The starting design is a 126-residue nanobody set against a DUF2442 domain-containing protein from Coriobacteriia. All structures and binding effects described here are computed predictions, not experimental measurements.

Target sequence: MEFEYVPAVVQAVAGPNKTVFAYFSDGKITQIDIKPKISRGGVFAALEDDSFFANALTVLNGTVAWDVSGHFDPSNCIDVDPYVVYEAPIAADPLVDAAA

Starting nanobody: QVQLVESGGGLVQAGDSLRLSCAASGRTFSTANMGWFRQALGKEREFVAVILAVLNKGYYTDSVKGRFTISRDNAKNTVYLQMNSLKPEDTAVYYCARFRRFSESDYLKGGGVDYWGQGTQVTVSS

The predicted pose of the binder on its target:
């Protein structure tokens, strides 16, 4: 095998104000703001719904995604380019830093 | 395999309405995310609308919001585009499409579409 892994999203957590914390396989954590994508409309306007934003959020195809299949089919989702997620601002881990 | 066949296009005057239909063949229509694109002469194909199966809700490009409604009838394996208050700038060939994936900048130009119809012409005269 000639290839090794590249950094991939391994966990995604909904944050406040339409943000997502993405955990990468190399240990980097970023916080991406989804509001600009929602405001462009089209299918990303579905993310205005708070319940859909939080409950459909998952990792598919190595990136931040929202399931539109109803059963987390990786070929049936709304997703964000993993390099865009990787370049988002670096964040502290929201799941362990409750005192900060 | 899936085939998508559009109908209902034609020549109308500004302010008129038209309803486009897209009959789909094949299995699993009820779980498919179906949409419409259009292409005006000399322009790139552009996204118009999609109906997301899991939400049963339509999403639209800004220029058609409030005028166009996407819907579907799973018993007939058909998706519809109701076009009201038509304008000359709506003149285009309209294509039915089945989406699999919505990658941010790609889907607006047809990325993630796995099946296309052959198109139906809509012409809106002033």
């Amino acid at each position: 095998m000639e290839f090794e892994y590249v950094p991939a999203v391994v966990q995604a957590v909904a944050g406040p104000n339409k943000t997502v914390f993405a955990y990468f396989s190399d240990g980097k954590i970023t916080q991406i703001d989804i509001k600009p994508k929602i405001s462009r409309g089209g299918v990303f306007a579905a993310l205005e719904d708070d319940s859909f934003f939080a409950n459909a959020l998952t990792v598919l195809n190595g990136t931040v995604a929202w399931d539109v299949s109803g059963h987390f089919d990786p070929s049936n989702c709304i997703d964000v380019d993993p390099y865009v997620v990787y370049e988002a601002p670096i964040a502290a881990d929201p799941l362990v830093d409750a005192a900060a | 395999q899936v085939q998508l066949v559009e109908s209902g296009g034609g020549l109308v005057q500004a302010g008129d309405s038209l309803r486009l239909s897209c009959a789909a063949s094949g299995r699993t229509f009820s779980t498919a995310n179906m949409g419409w694109f259009r292409q005006a002469l000399g322009k790139e194909r552009e996204f118009v609308a999609v109906i997301l199966a899991v939400l049963n809700k339509g999403y639209y490009t800004d220029s058609v919001k409030g005028r166009f409604t996407i819907s579907r009838d799973n018993a007939k394996n058909t998706v519809y585009l109701q076009m009201n208050s038509l304008k000359p700038e709506d003149t285009a060939v309209y294509y039915c499409a089945r989406f699999r994936r919505f990658s941010e900048s790609d889907y607006l130009k047809g990325g993630g579409v796995d099946y296309w119809g052959q198109g139906t012409q809509v012409t809106v005269s002033s």

Residues are numbered sequentially along each chain, without an antibody numbering scheme. The binder's CDR3 loop runs alongside the target's Cys77 to Asp79, with Phe102 and Glu104 making backbone hydrogen bonds to that strand. Binder residues Val50, Leu52, Tyr59, Phe102 and Tyr107 gather around the target's Val43. Salt bridges link the binder's Arg101 to the target's Asp79, and its Glu104 to the target's Lys37 and Arg40.

Each variant makes one substitution in the working design, the highest-ranking nanobody so far.

## Asn33 to Thr

Changing Asn33 to Thr in CDR1 ranks far lower than the starting design. Threonine still hydrogen bonds to the target's Asn76. Elsewhere, binder Arg100 gains a backbone bond to that residue, while binder Tyr60 loses its backbone bond to target Gly42. The shorter, branched side chain may shift the fit, but these contacts do not explain so large a drop.

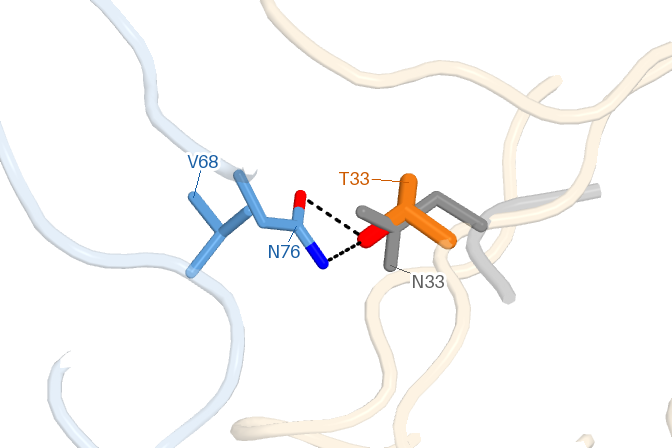
Asn33 to Thr, with the old side chain in gray, the new one in orange, and target residues Val68 and Asn76 in blue. In every panel, a dashed line is a polar contact in that particular model; the description keeps to bonds found in a majority of the models.

## Leu52 to Arg

Leu52 to Arg, in CDR2, is far inferior by the score. Leucine rests against the target's Val43, whereas the arginine variant cannot be placed reliably on the target. A long, charged side chain probably suits this nonpolar patch poorly.

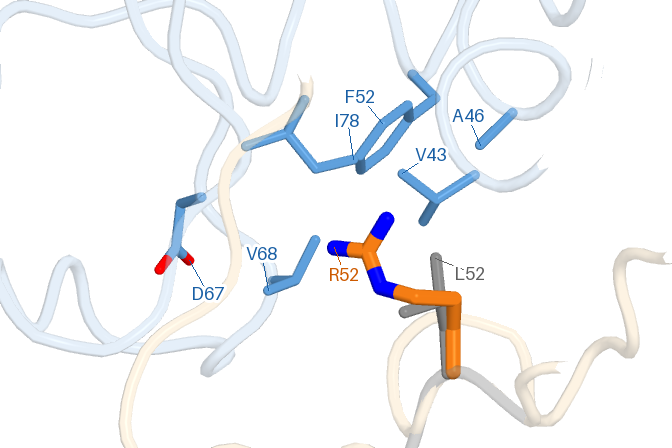
Leu52 to Arg, overlaid on the earlier design's pose, with target Val43, Phe52 and Val68.

## Leu108 to Asp

With Leu108 changed to Asp in CDR3, the variant ranks higher and becomes the working design. Neither side chain makes lasting contact with the target, so direct interactions do not account for the gain. An effect on the loop's shape or surface polarity is possible.

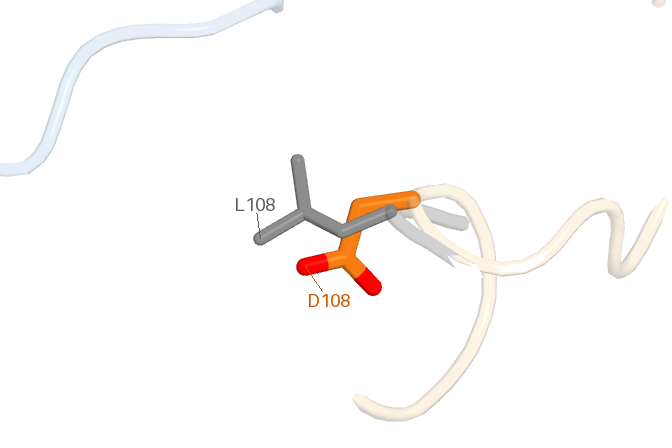
Leu108 to Asp, with no target residue close enough to draw.

## Phe102 to Ile

Phe102 to Ile ranks far below the new working design. This CDR3 phenylalanine nestles among the target's Val43, Val68 and Ile78 while its backbone pairs with Cys77 and Asp79. With isoleucine, no dependable binding arrangement emerges. Being hydrophobic seems insufficient here, and the ring's reach and flat shape may matter too.

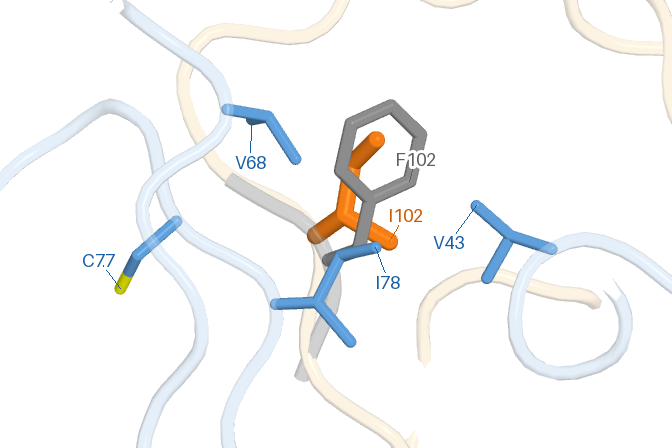
Phe102 to Ile among target Val43, Val68, Cys77 and Ile78.

## Tyr107 to Gly

The CDR3 substitution Tyr107 to Gly is much inferior by the score. Tyrosine lies against the target's Val43 and Phe44 and hydrogen bonds to the Val43 backbone. Glycine has no side chain for either job, which may be why the predicted complex becomes uncertain.

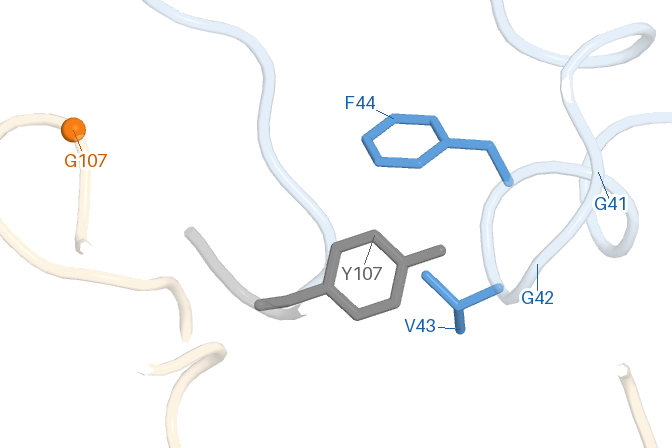
Tyr107 to Gly, laid onto the earlier pose, beside target Gly41 through Phe44.

## Val54 to Thr

Changing Val54 to Thr in CDR2 sends the ranking far lower. Like valine, threonine touches the target's Val68 and Ser69, and it adds a hydrogen bond to the Val68 backbone. Binder Phe102, meanwhile, loses contact with that same valine. Since valine and threonine are nearly the same shape, polarity is a plausible cause: a new hydrogen bond may not repay the cost of taking a hydroxyl out of water.

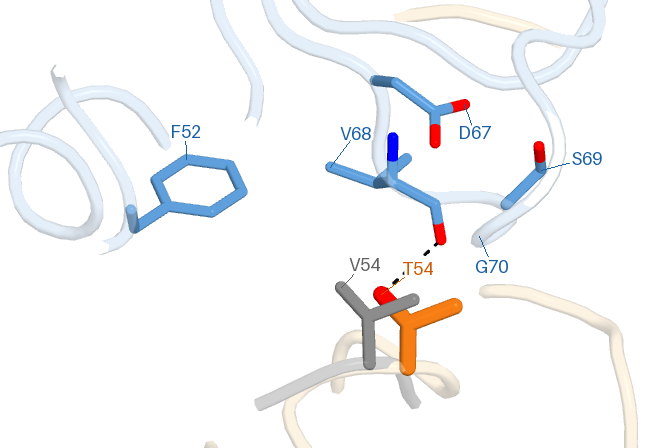
Val54 to Thr near target Phe52, Val68 and Ser69.

## Glu104 to Tyr

Glu104 to Tyr, in CDR3, ranks far lower. Glutamate forms salt bridges with the target's Lys37 and Arg40, leans on Lys37 and Phe44, and pairs its backbone with Asp79. The tyrosine variant has no trustworthy placement. Losing the negative charge, adding a bulky ring, or both could be responsible.

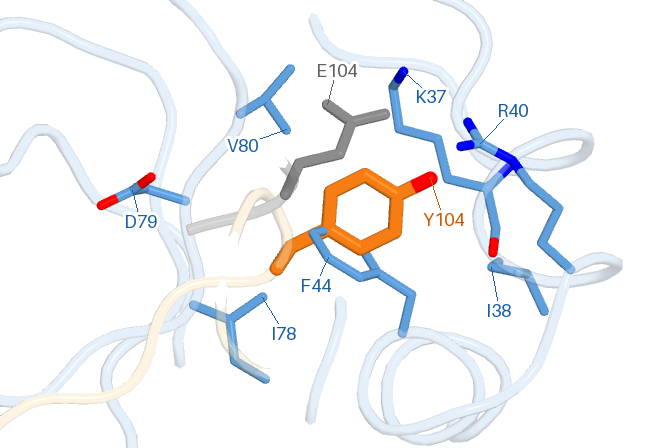
Glu104 to Tyr, superimposed on the earlier pose, with target Lys37, Arg40, Phe44 and Asp79.

## Arg101 to Tyr

By the score, Arg101 to Tyr in CDR3 is inferior to the working design. Arginine contacts the target's Asn61 and forms a salt bridge with Asp79, while tyrosine only grazes Ser75 and Cys77. Binder framework residue Phe47 picks up a contact with target Gly42, but this apparently does not make up for the lost polar link to Asp79.

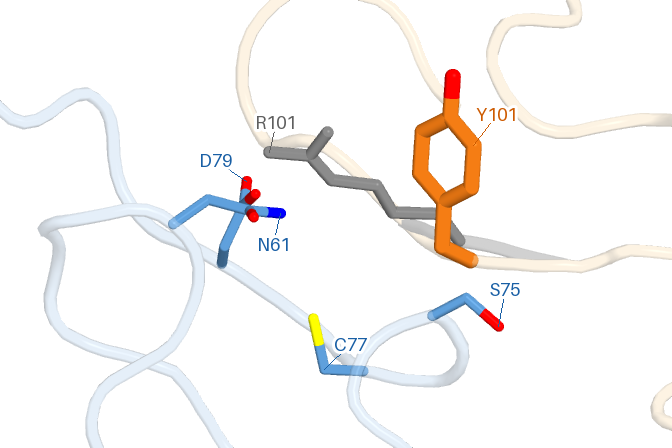
Arg101 to Tyr with target Asn61, Ser75, Cys77 and Asp79.

## Glu104 to Asp

Shortening Glu104 to Asp leaves the ranking about the same, and the working design keeps glutamate. Aspartate preserves the salt bridge to target Lys37, the contact with Phe44 and the backbone pairing with Asp79. It gives up the bridge to target Arg40 but touches Val80 and hydrogen bonds to the Asp81 backbone. The trade appears roughly even.

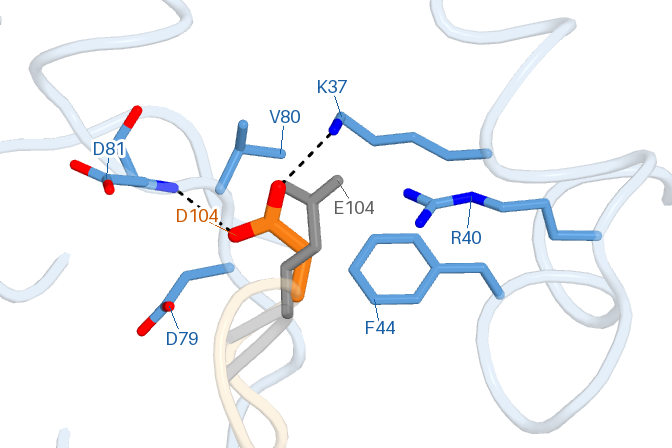
Glu104 to Asp among target Lys37, Arg40, Phe44, Val80 and Asp81.

## Phe99 to Gln

Phe99 to Gln, in CDR3, is superior by the score and joins Asp108 in the working design. Neither residue at position 99 touches the target consistently, but new hydrogen bonds appear elsewhere. Binder Asn33 reaches the backbone of target Val68, and the backbone of binder Arg100 pairs with target Cys77. The substitution may act indirectly, by letting the loops settle better against the target.

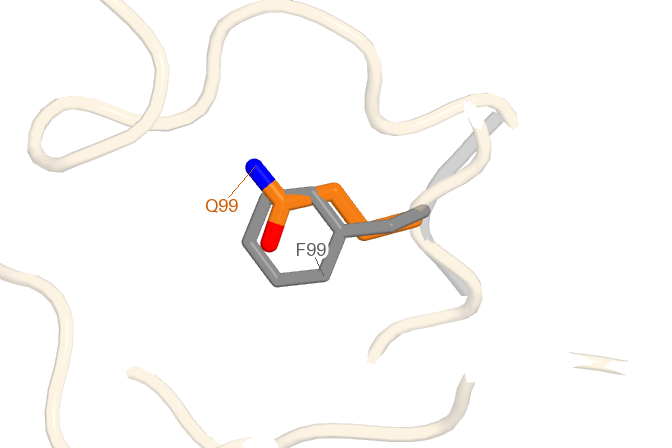
Phe99 to Gln, with no target residue near enough to be shown.

## Tyr107 to Pro

Against this updated working design, Tyr107 to Pro ranks far lower. The tyrosine's contacts with target Val43 and Phe44 give way to an unreliable prediction of the complex. Proline offers neither an aromatic face nor a hydroxyl, and it may also distort CDR3.

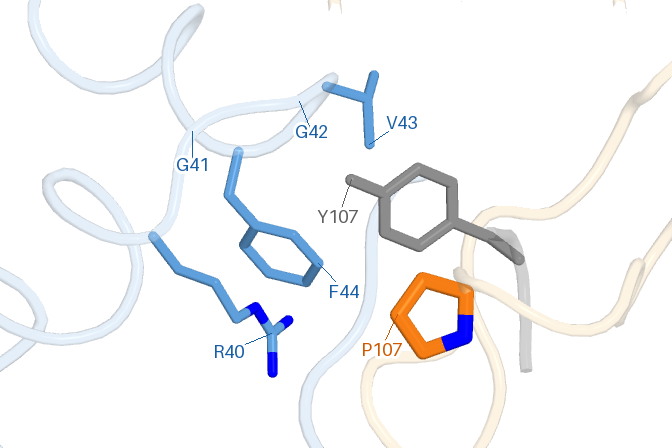
Tyr107 to Pro alongside target Arg40 through Phe44.

## Leu55 to Gly

Trimming Leu55 to Gly in CDR2 gives a variant far inferior by the score. Leucine sits against the target's Phe52, while glycine holds no steady contact. Binder Tyr59 gains a contact with target Val43, but the hydrogen bonds that arrived with Gln99 disappear, and binder Phe102 parts from target Val68. Leucine probably serves as a hydrophobic anchor, and a flexible glycine could also loosen the loop.

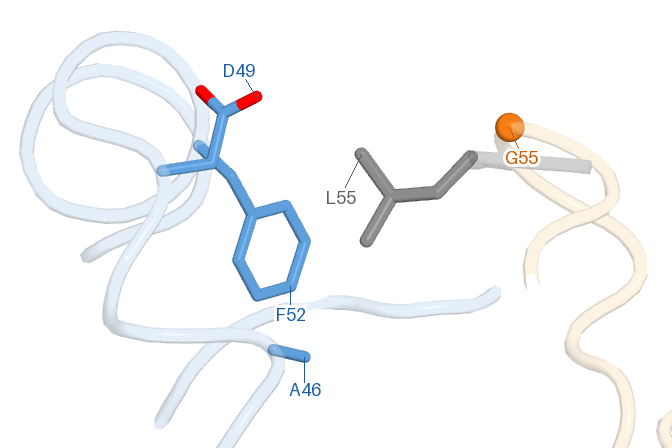
Leu55 to Gly near target Ala46, Asp49 and Phe52.

## Asn33 to Leu

Asn33 to Leu ranks much lower. In the working design, this CDR1 asparagine hydrogen bonds to the target's Asn76 and the Val68 backbone. Leucine is similar in size but its side chain cannot make those bonds, and the variant's position on the target is unresolved. Together with the threonine result, this suggests that both the polarity and the geometry of the amide matter.

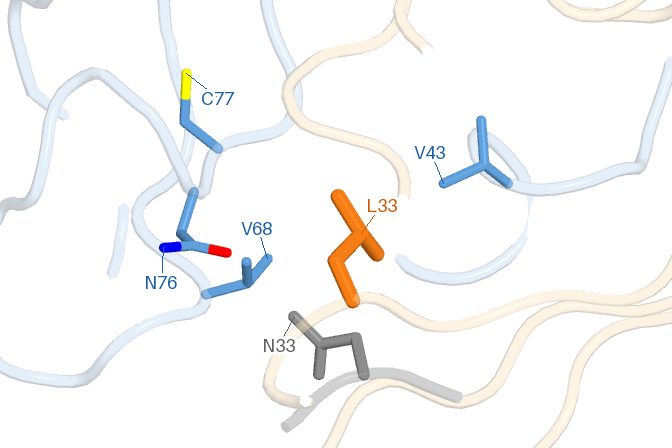
Asn33 to Leu with target Val43, Val68, Asn76 and Cys77.

## Glu104 to Asp, with Gln99 present

Glu104 to Asp, now in the design carrying Gln99, again ranks about level and is not carried forward. Aspartate keeps the salt bridge to target Lys37 and once more exchanges Arg40 for Val80 and the Asp81 backbone. Binder Asn33 and Phe102 both lose their contacts with target Val68, which suggests that those particular contacts are not essential.

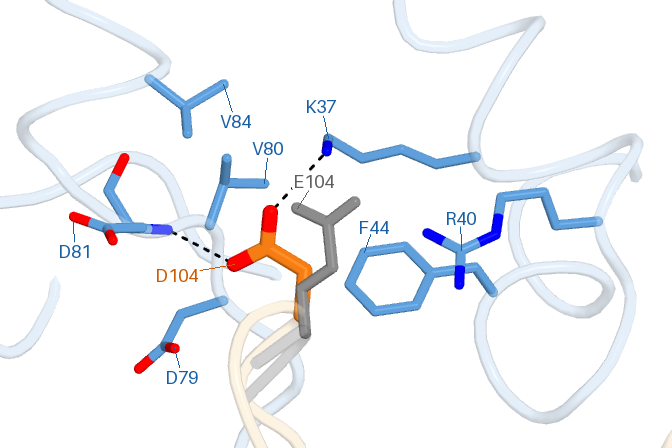
Glu104 to Asp beside target Lys37, Arg40, Phe44 and Asp79 through Asp81.

## Tyr107 to Glu

The Tyr107 to Glu variant is far inferior by the score. It puts a charge where the ring covered the target's Val43 and Phe44, and no convincing complex is predicted. Glycine, proline and glutamate all fare badly, pointing to a need for tyrosine's ring, its hydroxyl, or both.

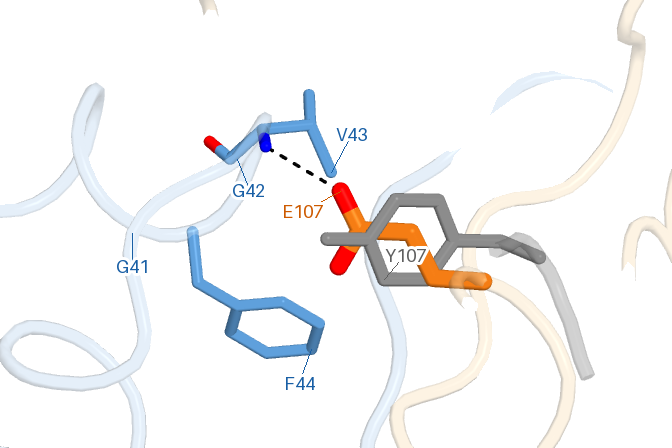
Tyr107 to Glu next to target Gly41, Gly42, Val43 and Phe44.

## Val54 to Met

Val54 to Met roughly ties with the working design, so valine stays. Where valine touches the target's Val68 and Ser69, the longer methionine spreads across Phe52, Asp67, Val68 and Gly70. Set beside threonine, this suggests that nonpolar character matters more here than size, though the wider contact brings no predicted advantage.

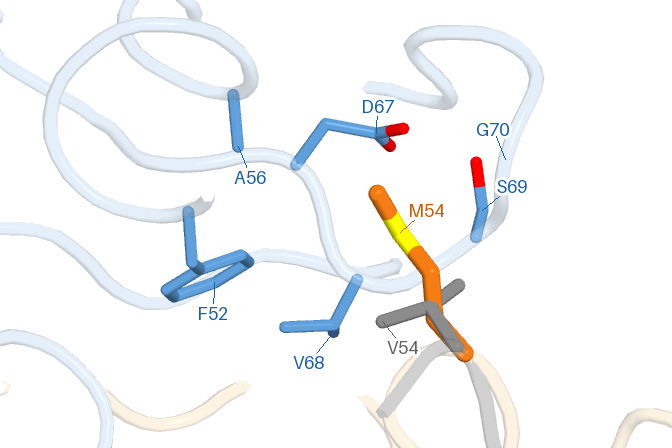
Val54 to Met with target Phe52 and Asp67 through Gly70.

## Arg101 to His

Changing Arg101 to His makes little difference to the ranking, and arginine is retained. The salt bridge to target Asp79 becomes a hydrogen bond, and the histidine rests against Cys77 and Asp79. Binder Ser103 loses its own bond to that aspartate. Unlike tyrosine, histidine keeps a polar link to Asp79, which may be enough without a full salt bridge.

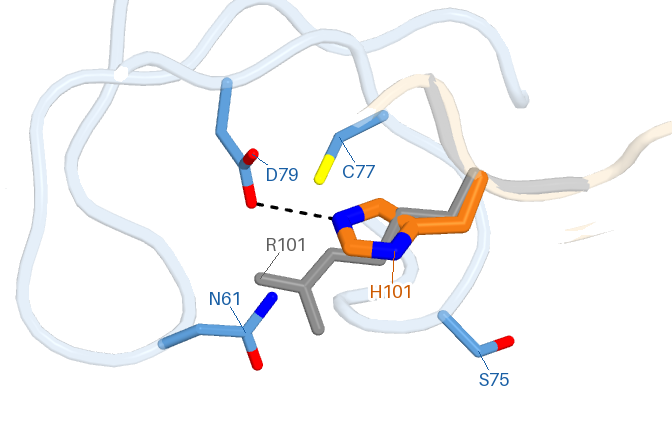
Arg101 to His near target Asn61, Ser75, Cys77 and Asp79.

## Tyr59 to Arg

Tyr59 to Arg, in CDR2, ranks far lower. Tyrosine lies over the target's helical Ala45 and Ala46, while the arginine variant cannot be positioned with confidence. These small nonpolar residues probably suit a flat ring better than a flexible, charged chain.

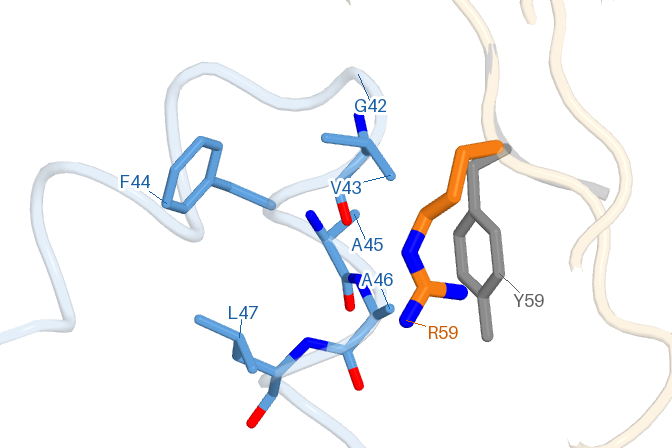
Tyr59 to Arg, overlaid on the earlier pose, with target Val43, Ala45 and Ala46.

## Phe102 to Ser

By the score, Phe102 to Ser is far inferior. A small polar group replaces the ring that sat among the target's Val43, Val68 and Ile78, and the binding arrangement becomes uncertain. As with isoleucine, the likely problem is a poorly filled hydrophobic site.

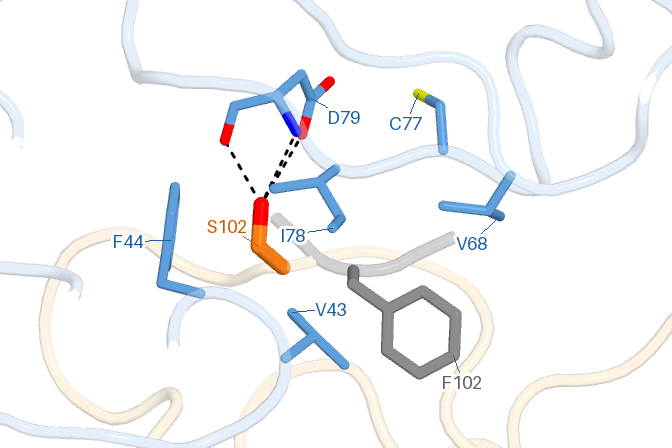
Phe102 to Ser among target Val43, Val68 and Cys77 through Asp79.

## What this target wants from a binder

The best design overall carries Leu108 to Asp and Phe99 to Gln. It ranks far higher than the start, and its interface is predicted with confidence.

Final nanobody: QVQLVESGGGLVQAGDSLRLSCAASGRTFSTANMGWFRQALGKEREFVAVILAVLNKGYYTDSVKGRFTISRDNAKNTVYLQMNSLKPEDTAVYYCARQRRFSESDYDKGGGVDYWGQGTQVTVSS

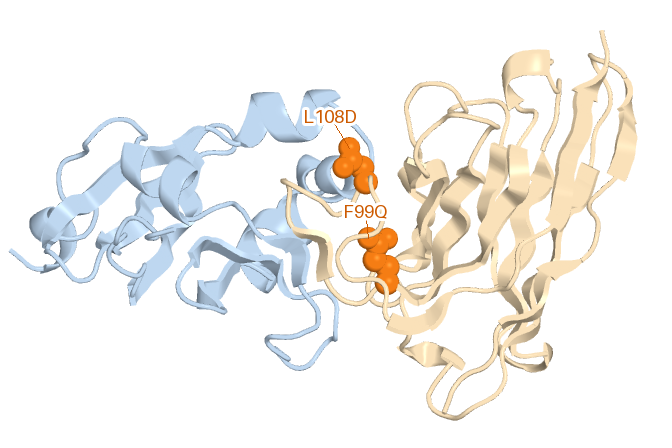
The final complex, with the target in pale blue, the binder in pale orange, and the substituted Gln99 and Asp108 side chains as orange spheres.

The predictions favor a binder that covers the target's nonpolar surface around Val43. That means Phe102 among target Val43, Val68 and Ile78, Tyr107 against target Val43 and Phe44, and Tyr59 over target Ala45 and Ala46. They also favor a hydrophobic CDR2, with leucines at 52 and 55 and valine or methionine at 54.

Around that core, the modelled interface pairs the CDR3 backbone with the target's Cys77 to Asp79 strand. The preferred polar residues are Asn33 facing target Asn76, arginine or histidine at 101 to engage target Asp79, and glutamate or aspartate at 104 to meet target Lys37.

The predictions argue against putting charged or polar groups at the hydrophobic positions, stripping away their rings or side chains, and swapping the polar partners for residues that fit less well, such as threonine or leucine at 33 and tyrosine at 101 or 104. Both gains come from leaving the contact residues in place and making hydrophobic CDR3 residues polar where they have no steady contact with the target.